# Fitting a minibinder to Sigma D regulator

How can one small protein cover a surface where greasy side chains lie among acids and other polar groups? This helical site on Sigma D regulator, from Gammaproteobacteria, poses that problem: burying hydrocarbon is favorable, but a polar group stripped of water needs a new partner. All structures and binding changes here are computed predictions, unconfirmed by experiment.

Target: MLDSVAQDSRTASVVARWLAERNELLVLYCRLTGKRKDQVLPDKSQINQFCDILIDYVSAGHFEVYEQVVSLCDKKGPQSLQLLEEVFPRISKTTDIVVDFNDKYSDDQANEELMSQLDKDLSKLGEAIASRVELEDQLIDTLAEFH

Starting binder, 79 residues: SEIEEIEETIEELKEEAGDNEEAINILEGLEEVFEIQKKRLEALEESGKYSEVLKIYLEMFLRLIYAKLKQVRILIRQN

Backbone model:
């Protein structure tokens, strides 16, 4: 009883912070794509700030939320692991896209020629973020059901 | 191994960072999370449970740790 209540409180706090980071990521993504719709090239500091938040959001999910889901699924048995077997490979594909974007556009690797690819890469990244948000919402719903 | 590479990279970046407090704080936080996750993964591997799920989880974890370390390297070079 007490352990369950303490875990619920910690889980809700972790999820709230994680979703706040998601909102920040989405705002910054929209700002970058808004500049591109206006045919304005973002400067390196804007791209670096976006990449920092992008990696921070993805890392926070992995380090804090997925750990709790794995732990809860271990306690509930093999049927609950089916969700993870379904969701994690798809999240992993979006993680690949996120890391590839960061590798391409990080400050020490960015160059003028890569800026010509920015619109295409942002579009691909946006689709990955949308897919990831949907998958992560399935994990959040699962955490709520287990409580 | 990739775990050993991460450990070596953290130590190299700590030396390169010197008295850059921002970089050192980030590296110490990453090391702490890394050690916790390493212990958890070792315990799960010993149990034999979740081997495929653990593989995917570990691969994502390692990719993200490397991405964070690259960002720290950029931070160090800017100062």
């Amino acid at each position: 009883m007490l352990d369950s209540v303490a875990q619920d409180s910690r889980t809700a706090s972790v999820v709230a912070r994680w979703l706040a980071e998601r909102n920040e990521l989405l705002v910054l993504y929209c700002r970058l794509t808004g500049k591109r719709k206006d045919q304005v090239l973002p400067d390196k500091s804007q791209i670096n700030q976006f990449c920092d938040i992008l990696i921070d959001y993805v890392s926070a999910g992995h380090f804090e939320v997925y750990e709790q889901v794995v732990s809860l699924c271990d306690k509930k048995g093999p049927q609950s692991l089916q969700l993870l077997e379904e969701v994690f490979p798809r999240i992993s594909k979006t993680t690949d896209i996120v890391v590839d974007f960061n590798d391409k556009y990080s400050d020490d690797q960015a160059n003028e020629e890569l800026m010509s690819q920015l619109d295409k890469d942002l579009s691909k990244l946006g689709e990955a973020i949308a897919s990831r948000v949907e998958l992560e919402d399935q994990l959040i719903d699962t955490l709520a059901e287990f409580h | 191994s990739e775990i050993e590479e991460i450990e070596e990279t953290i130590e190299e970046l700590k030396e390169e960072a010197g008295d850059n407090e921002e970089a050192i704080n980030i590296l110490e936080g990453l090391e702490e999370v890394f050690e916790i996750q390493k212990k958890r993964l070792e315990a799960l591997e010993e149990s034999g449970k979740y081997s495929e799920v653990l593989k995917i989880y570990l691969e994502m974890f390692l990719r993200l740790i490397y991405a964070k370390l690259k960002q720290v390297r950029i931070l160090i070079r800017q100062n």

Each candidate carries mutations in the binder and is compared with its parent, the best design so far.

## M to L at position 60

Could this mutation cost the binder some grip? Yes, the predicted grip loosens. In helix 3, binder M60 rests against target H62, I91 and S92, whereas the leucine candidate cannot be placed reliably. Methionine's slender, flexible chain may fit where a branched one cannot. M60 stays.

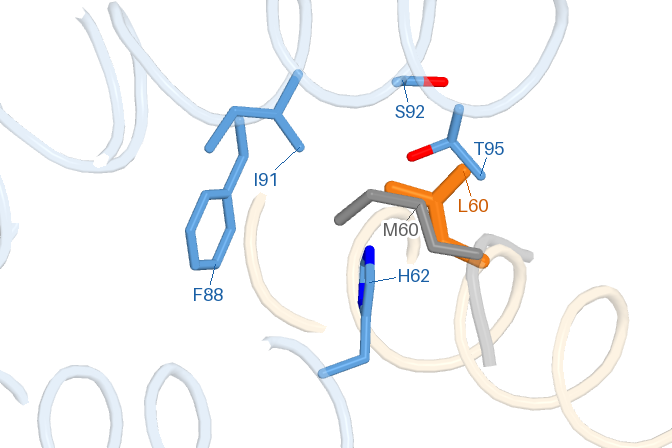
M to L at position 60, with the old side chain gray, the new one orange, and target residues including H62, I91 and S92 blue. Only one of the repeated predictions is pictured each time, with dashes for its possible hydrogen bonds; the description keeps to bonds found in a majority of the models.

## L to K at position 64

How does lysine here stack up against the parent? Far behind it in predicted binding. Binder L64, in helix 3, nestles against target V58, H62 and T95. The candidate has no dependable bound model, but burying a charge in that patch is probably costly. L64 stays.

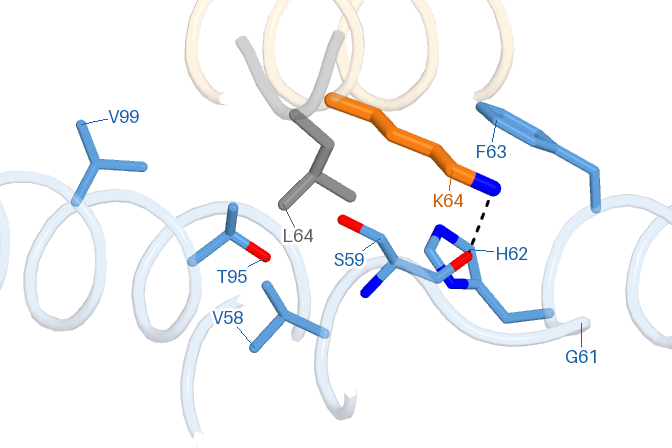
L to K at position 64, with target V58, H62 and T95.

## L to Y at position 64

Is tyrosine expected to enhance or reduce affinity? It is expected to reduce it. The binder's placement is again uncertain, so its new contacts are unknown. The space beside target V58, H62 and T95 may suit leucine better than a bulky ring with a polar tip. The parent is kept.

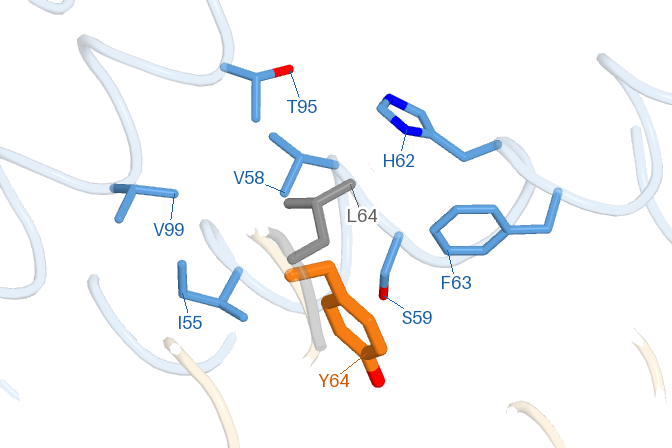
L to Y at position 64, with target V58, H62 and T95.

## M to Y at position 60

Does this mutation make a better or a worse binder? A worse one, by prediction. No trustworthy arrangement emerges to replace methionine's contacts with target H62, I91 and S92. Since leucine also falls short, shape and flexibility seem to matter beyond greasiness. M60 remains.

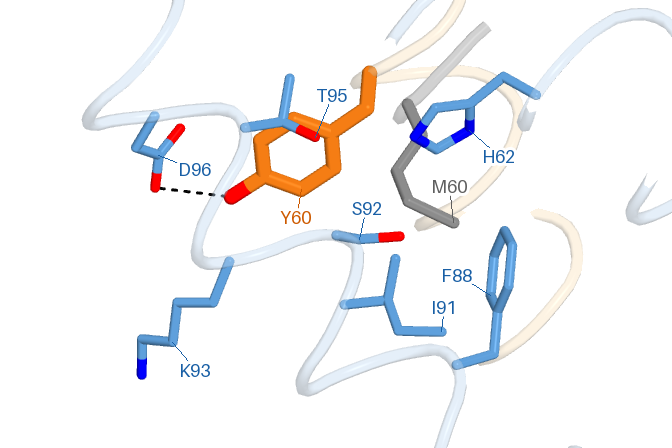
M to Y at position 60, with target H62, F88, I91 and S92.

## G to E at position 48

Would glutamate in this loop disrupt binding? No, it greatly enhances predicted binding, and this candidate becomes the parent. Neither residue makes lasting contact with the target, but the interface shifts elsewhere. Binder Y57 gains hydrogen bonds to the backbone of target H62 and E67, and binder L30 meets target F63. Binder Y50 loses its hydrogen bonds to target D74, and binder R40 its close packing against target E67. Replacing flexible glycine may reshape the loop and reseat the helices.

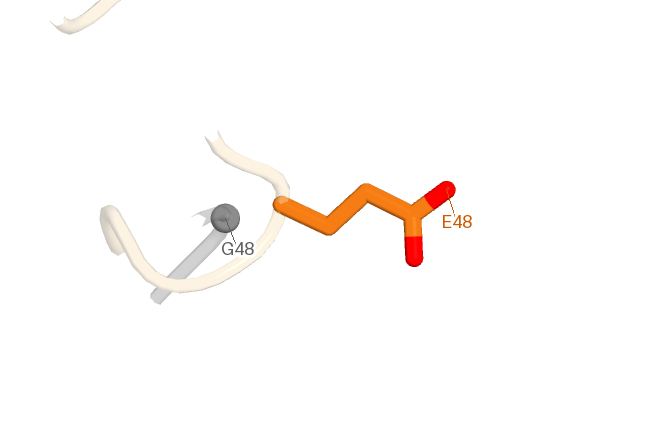
G to E at position 48, with the old binder overlaid on the new pose and no target residue near enough to draw.

## R to N at position 63

Could asparagine weaken the binder's hold? No, the modelled hold stays about the same. Binder R63, in helix 3, forms salt bridges with target D96 and D100 and touches V99. Asparagine offers only hydrogen bonding to D96. The bridges may add little, perhaps because water competes for those charges. R63 is retained.

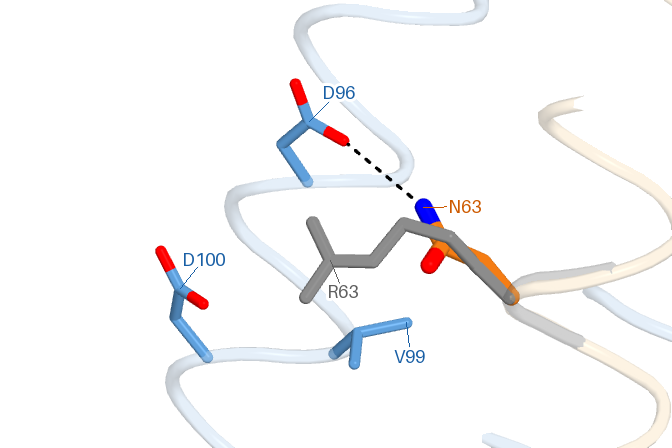
R to N at position 63, with target D96, V99 and D100.

## K to A at position 39

How does alanine here compare with the parent? Roughly level in predicted binding. Neither side chain at this helix 2 position engages the target consistently, which probably explains the indifference. The mutation is not carried forward.

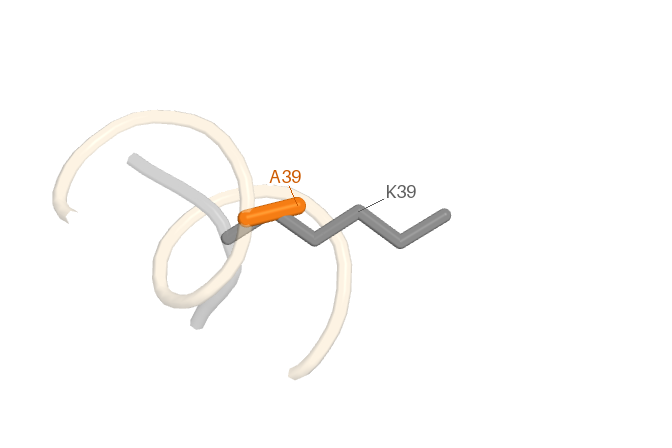
K to A at position 39, with no target residue close enough to show.

## F to S at position 61

Is serine expected to raise or lower affinity? It is expected to raise it greatly, making this candidate the parent. Binder F61, in helix 3, lies against target H62 and F63. Serine still touches both, and its hydroxyl hydrogen-bonds to H62.

Elsewhere, binder Q37 trades hydrogen bonding with target E67 for contact with target F63, which binder L30 leaves. Binder Y57 settles against target E67, and binder R63 leaves target V99 and hydrogen-bonds to target S92. A small polar residue plausibly relieves crowding while giving the histidine a partner.

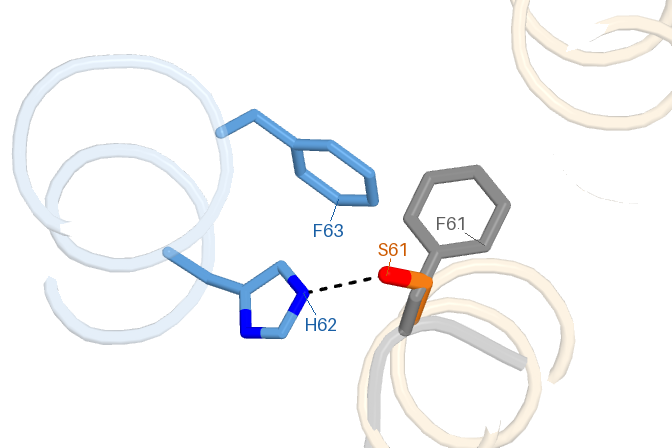
F to S at position 61, with target H62 and F63.

## V to T at position 33

Is the binder better or worse with threonine? Neither; predicted binding stays comparable. Both residues reach from helix 2 to target F63. They have nearly the same branched shape, which may be what this contact needs. V33 stays.

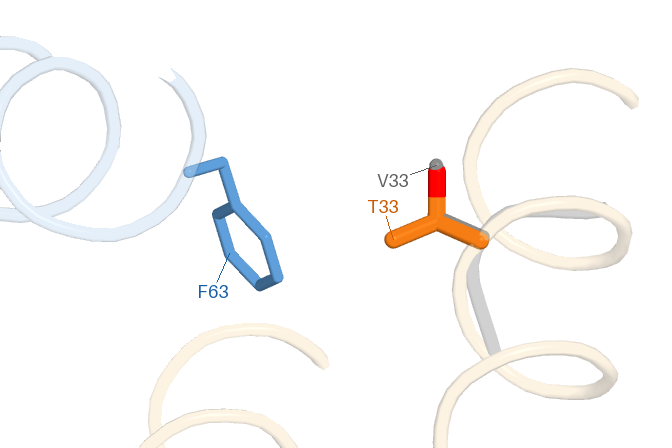
V to T at position 33, with target F63.

## R to E at position 40

Would this charge reversal disrupt binding? Yes, predicted binding suffers. Binder R40, in helix 2, forms a salt bridge with target E67, while glutamate finds no stable partner. Binder Y57 also loses its hydrogen bonds to target E67 and its contact with target V70. Repulsion between the acids may unsettle the whole neighborhood. R40 stays.

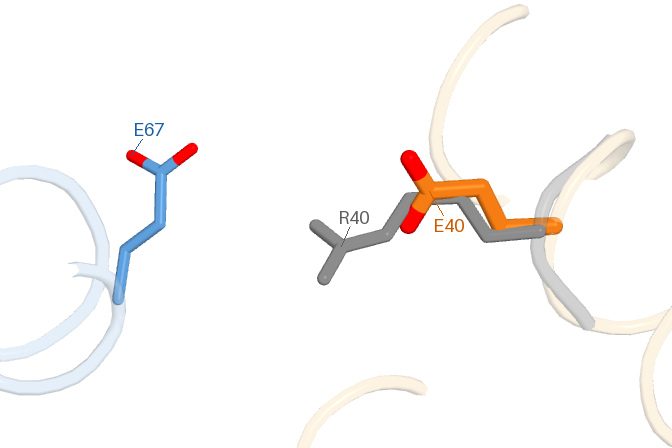
R to E at position 40, with target E67.

## Q to L at position 71

Could leucine here cost some grip? Yes, the computed grip loosens. Binder Q71, in helix 3, hydrogen-bonds to target D52 and the backbone of C51 while leaning on I55. Leucine keeps only the I55 contact, suggesting that this spot rewards a side chain able to donate hydrogen bonds. The parent is kept.

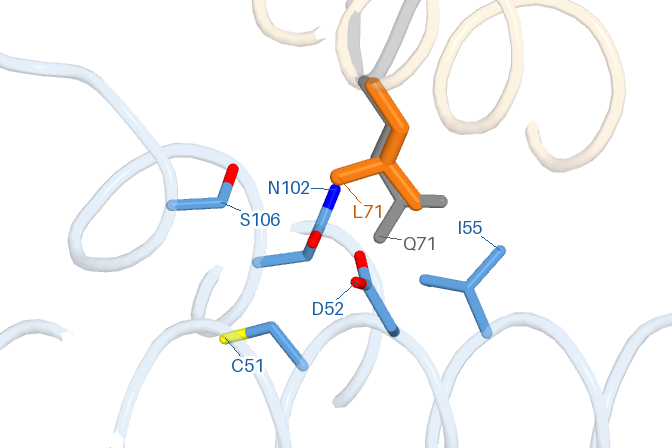
Q to L at position 71, with target C51, D52 and I55.

## R to H at position 40 and A to I at position 67

How does this pair stack up against the parent? Behind it in predicted binding. Histidine touches and hydrogen-bonds to target E67 but lacks arginine's salt bridge. In helix 3, binder A67 only grazes target I55, V99 and N102, whereas isoleucine sits against I55 and V99.

Binder Q37 regains hydrogen bonding to target E67, but binder R63 loses its bond to target S92. Packing is also lost between binder L64 and target T95, and between binder K70 and target D103. Lost charge or added bulk could be responsible, since neither mutation is tested alone. Both are dropped.

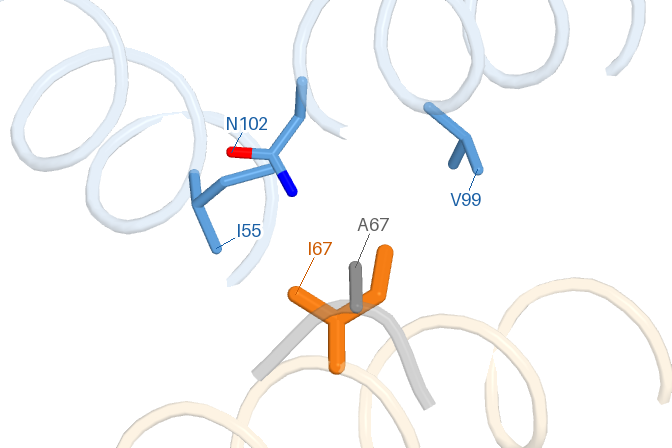
A to I at position 67, with target I55, V99 and N102.

## Q to R at position 71 and Q to N at position 78

Are these mutations expected to enhance or reduce affinity? They are expected to enhance it, and the candidate becomes the parent. Glutamine at 71 hydrogen-bonds to target D52 and the C51 backbone. Arginine instead forms a salt bridge with target D52, lies along C51, D52 and I55, and hydrogen-bonds to N48, N102 and S106. Binder K68 also gains contact with target S59.

Position 78, farther along helix 3, has no persistent target contact with either residue. Arginine's reach and charge offer a plausible explanation, but the gain can only be credited to the pair.

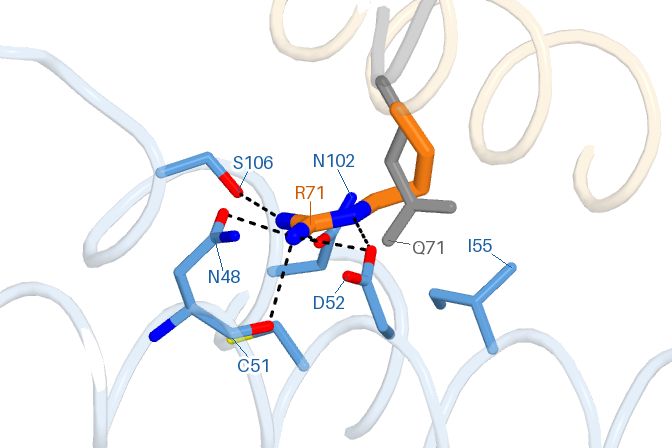
Q to R at position 71, with target N48, D52, N102 and S106.

## I to V at position 74

Does valine make a better or a worse binder? Neither; it is predicted to be comparable. Both residues touch target S106 from helix 3, so isoleucine's extra carbon seems dispensable, although binder R71 loses its packing against target D52. I74 stays.

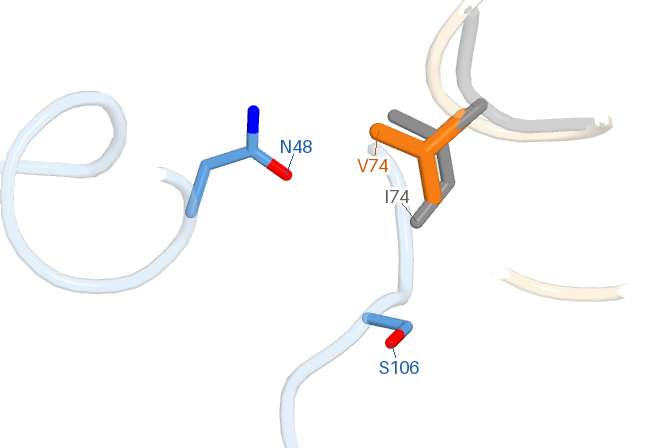
I to V at position 74, with target N48 and S106.

## L to F at position 62

Would phenylalanine disrupt binding? No, modelled binding looks undisturbed. Although it lies in helix 3, this position has no regular target partner before or after. The backbone of binder S61 gains hydrogen bonding to target H62, while binder Y57 loses its bond to the backbone of target E67, changes that may offset each other. The parent is kept.

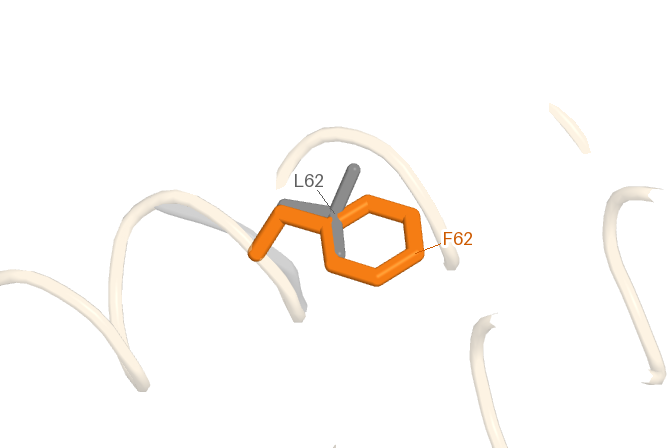
L to F at position 62, with no target residue near enough to draw.

## K to E at position 49 and I to V at position 74

Could this pair loosen the binder's grip? No, the predicted grip stays much as before. Neither lysine nor glutamate at loop position 49 holds on to the target, and valine preserves isoleucine's contact with target S106, so the interface appears little changed. Neither mutation is carried forward.

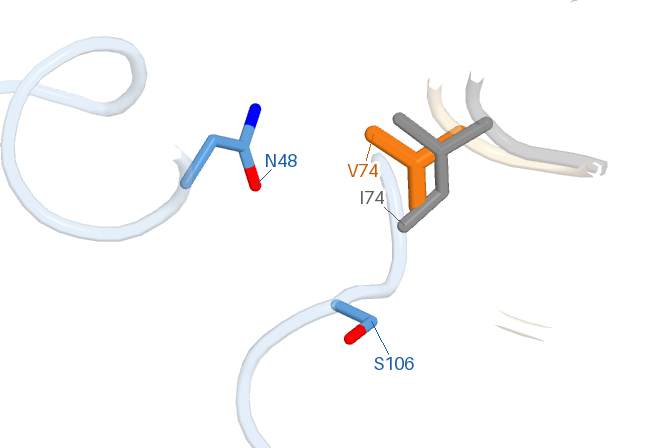
I to V at position 74, beside target N48 and S106.

## The resulting design

The best design carries G to E at position 48, F to S at position 61, Q to R at position 71 and Q to N at position 78. It is predicted to bind far better than the starting binder, and its interface is modelled with confidence.

Final binder: SEIEEIEETIEELKEEAGDNEEAINILEGLEEVFEIQKKRLEALEESEKYSEVLKIYLEMSLRLIYAKLKRVRILIRNN

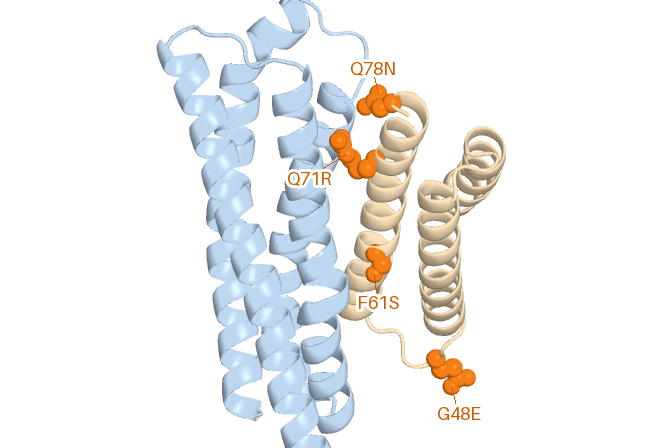
The whole final complex, with the target pale blue, the binder pale orange and side chains that differ from the start as orange spheres.

## What this target wants from a binder

The predictions favor an interface carried by binder helix 3, with a closely fitted nonpolar center: flexible M60 against target H62, F88, I91 and S92, and L64 against target V58, H62 and T95. Beside these, they favor small, polar S61 as a partner for target H62. Binder V53, I56 and Y57 cover the region around target F88, though no candidate tests alternatives there.

On the flanks, the predictions favor long, positive side chains facing acids: binder R40 from helix 2 at target E67, and binder R71, tested only together with N78, at target D52. They also favor glutamate over glycine at loop position 48, despite its lack of direct contact. Binder positions 33, 39, 49, 62, 63 and 74 tolerate the mutations tried without clear gain.

For predicted affinity, the choices to avoid are leucine or tyrosine at binder position 60, a positive charge or bulky polar ring at 64, an acid at 40, a purely greasy side chain at 71, and histidine at 40 combined with isoleucine at 67.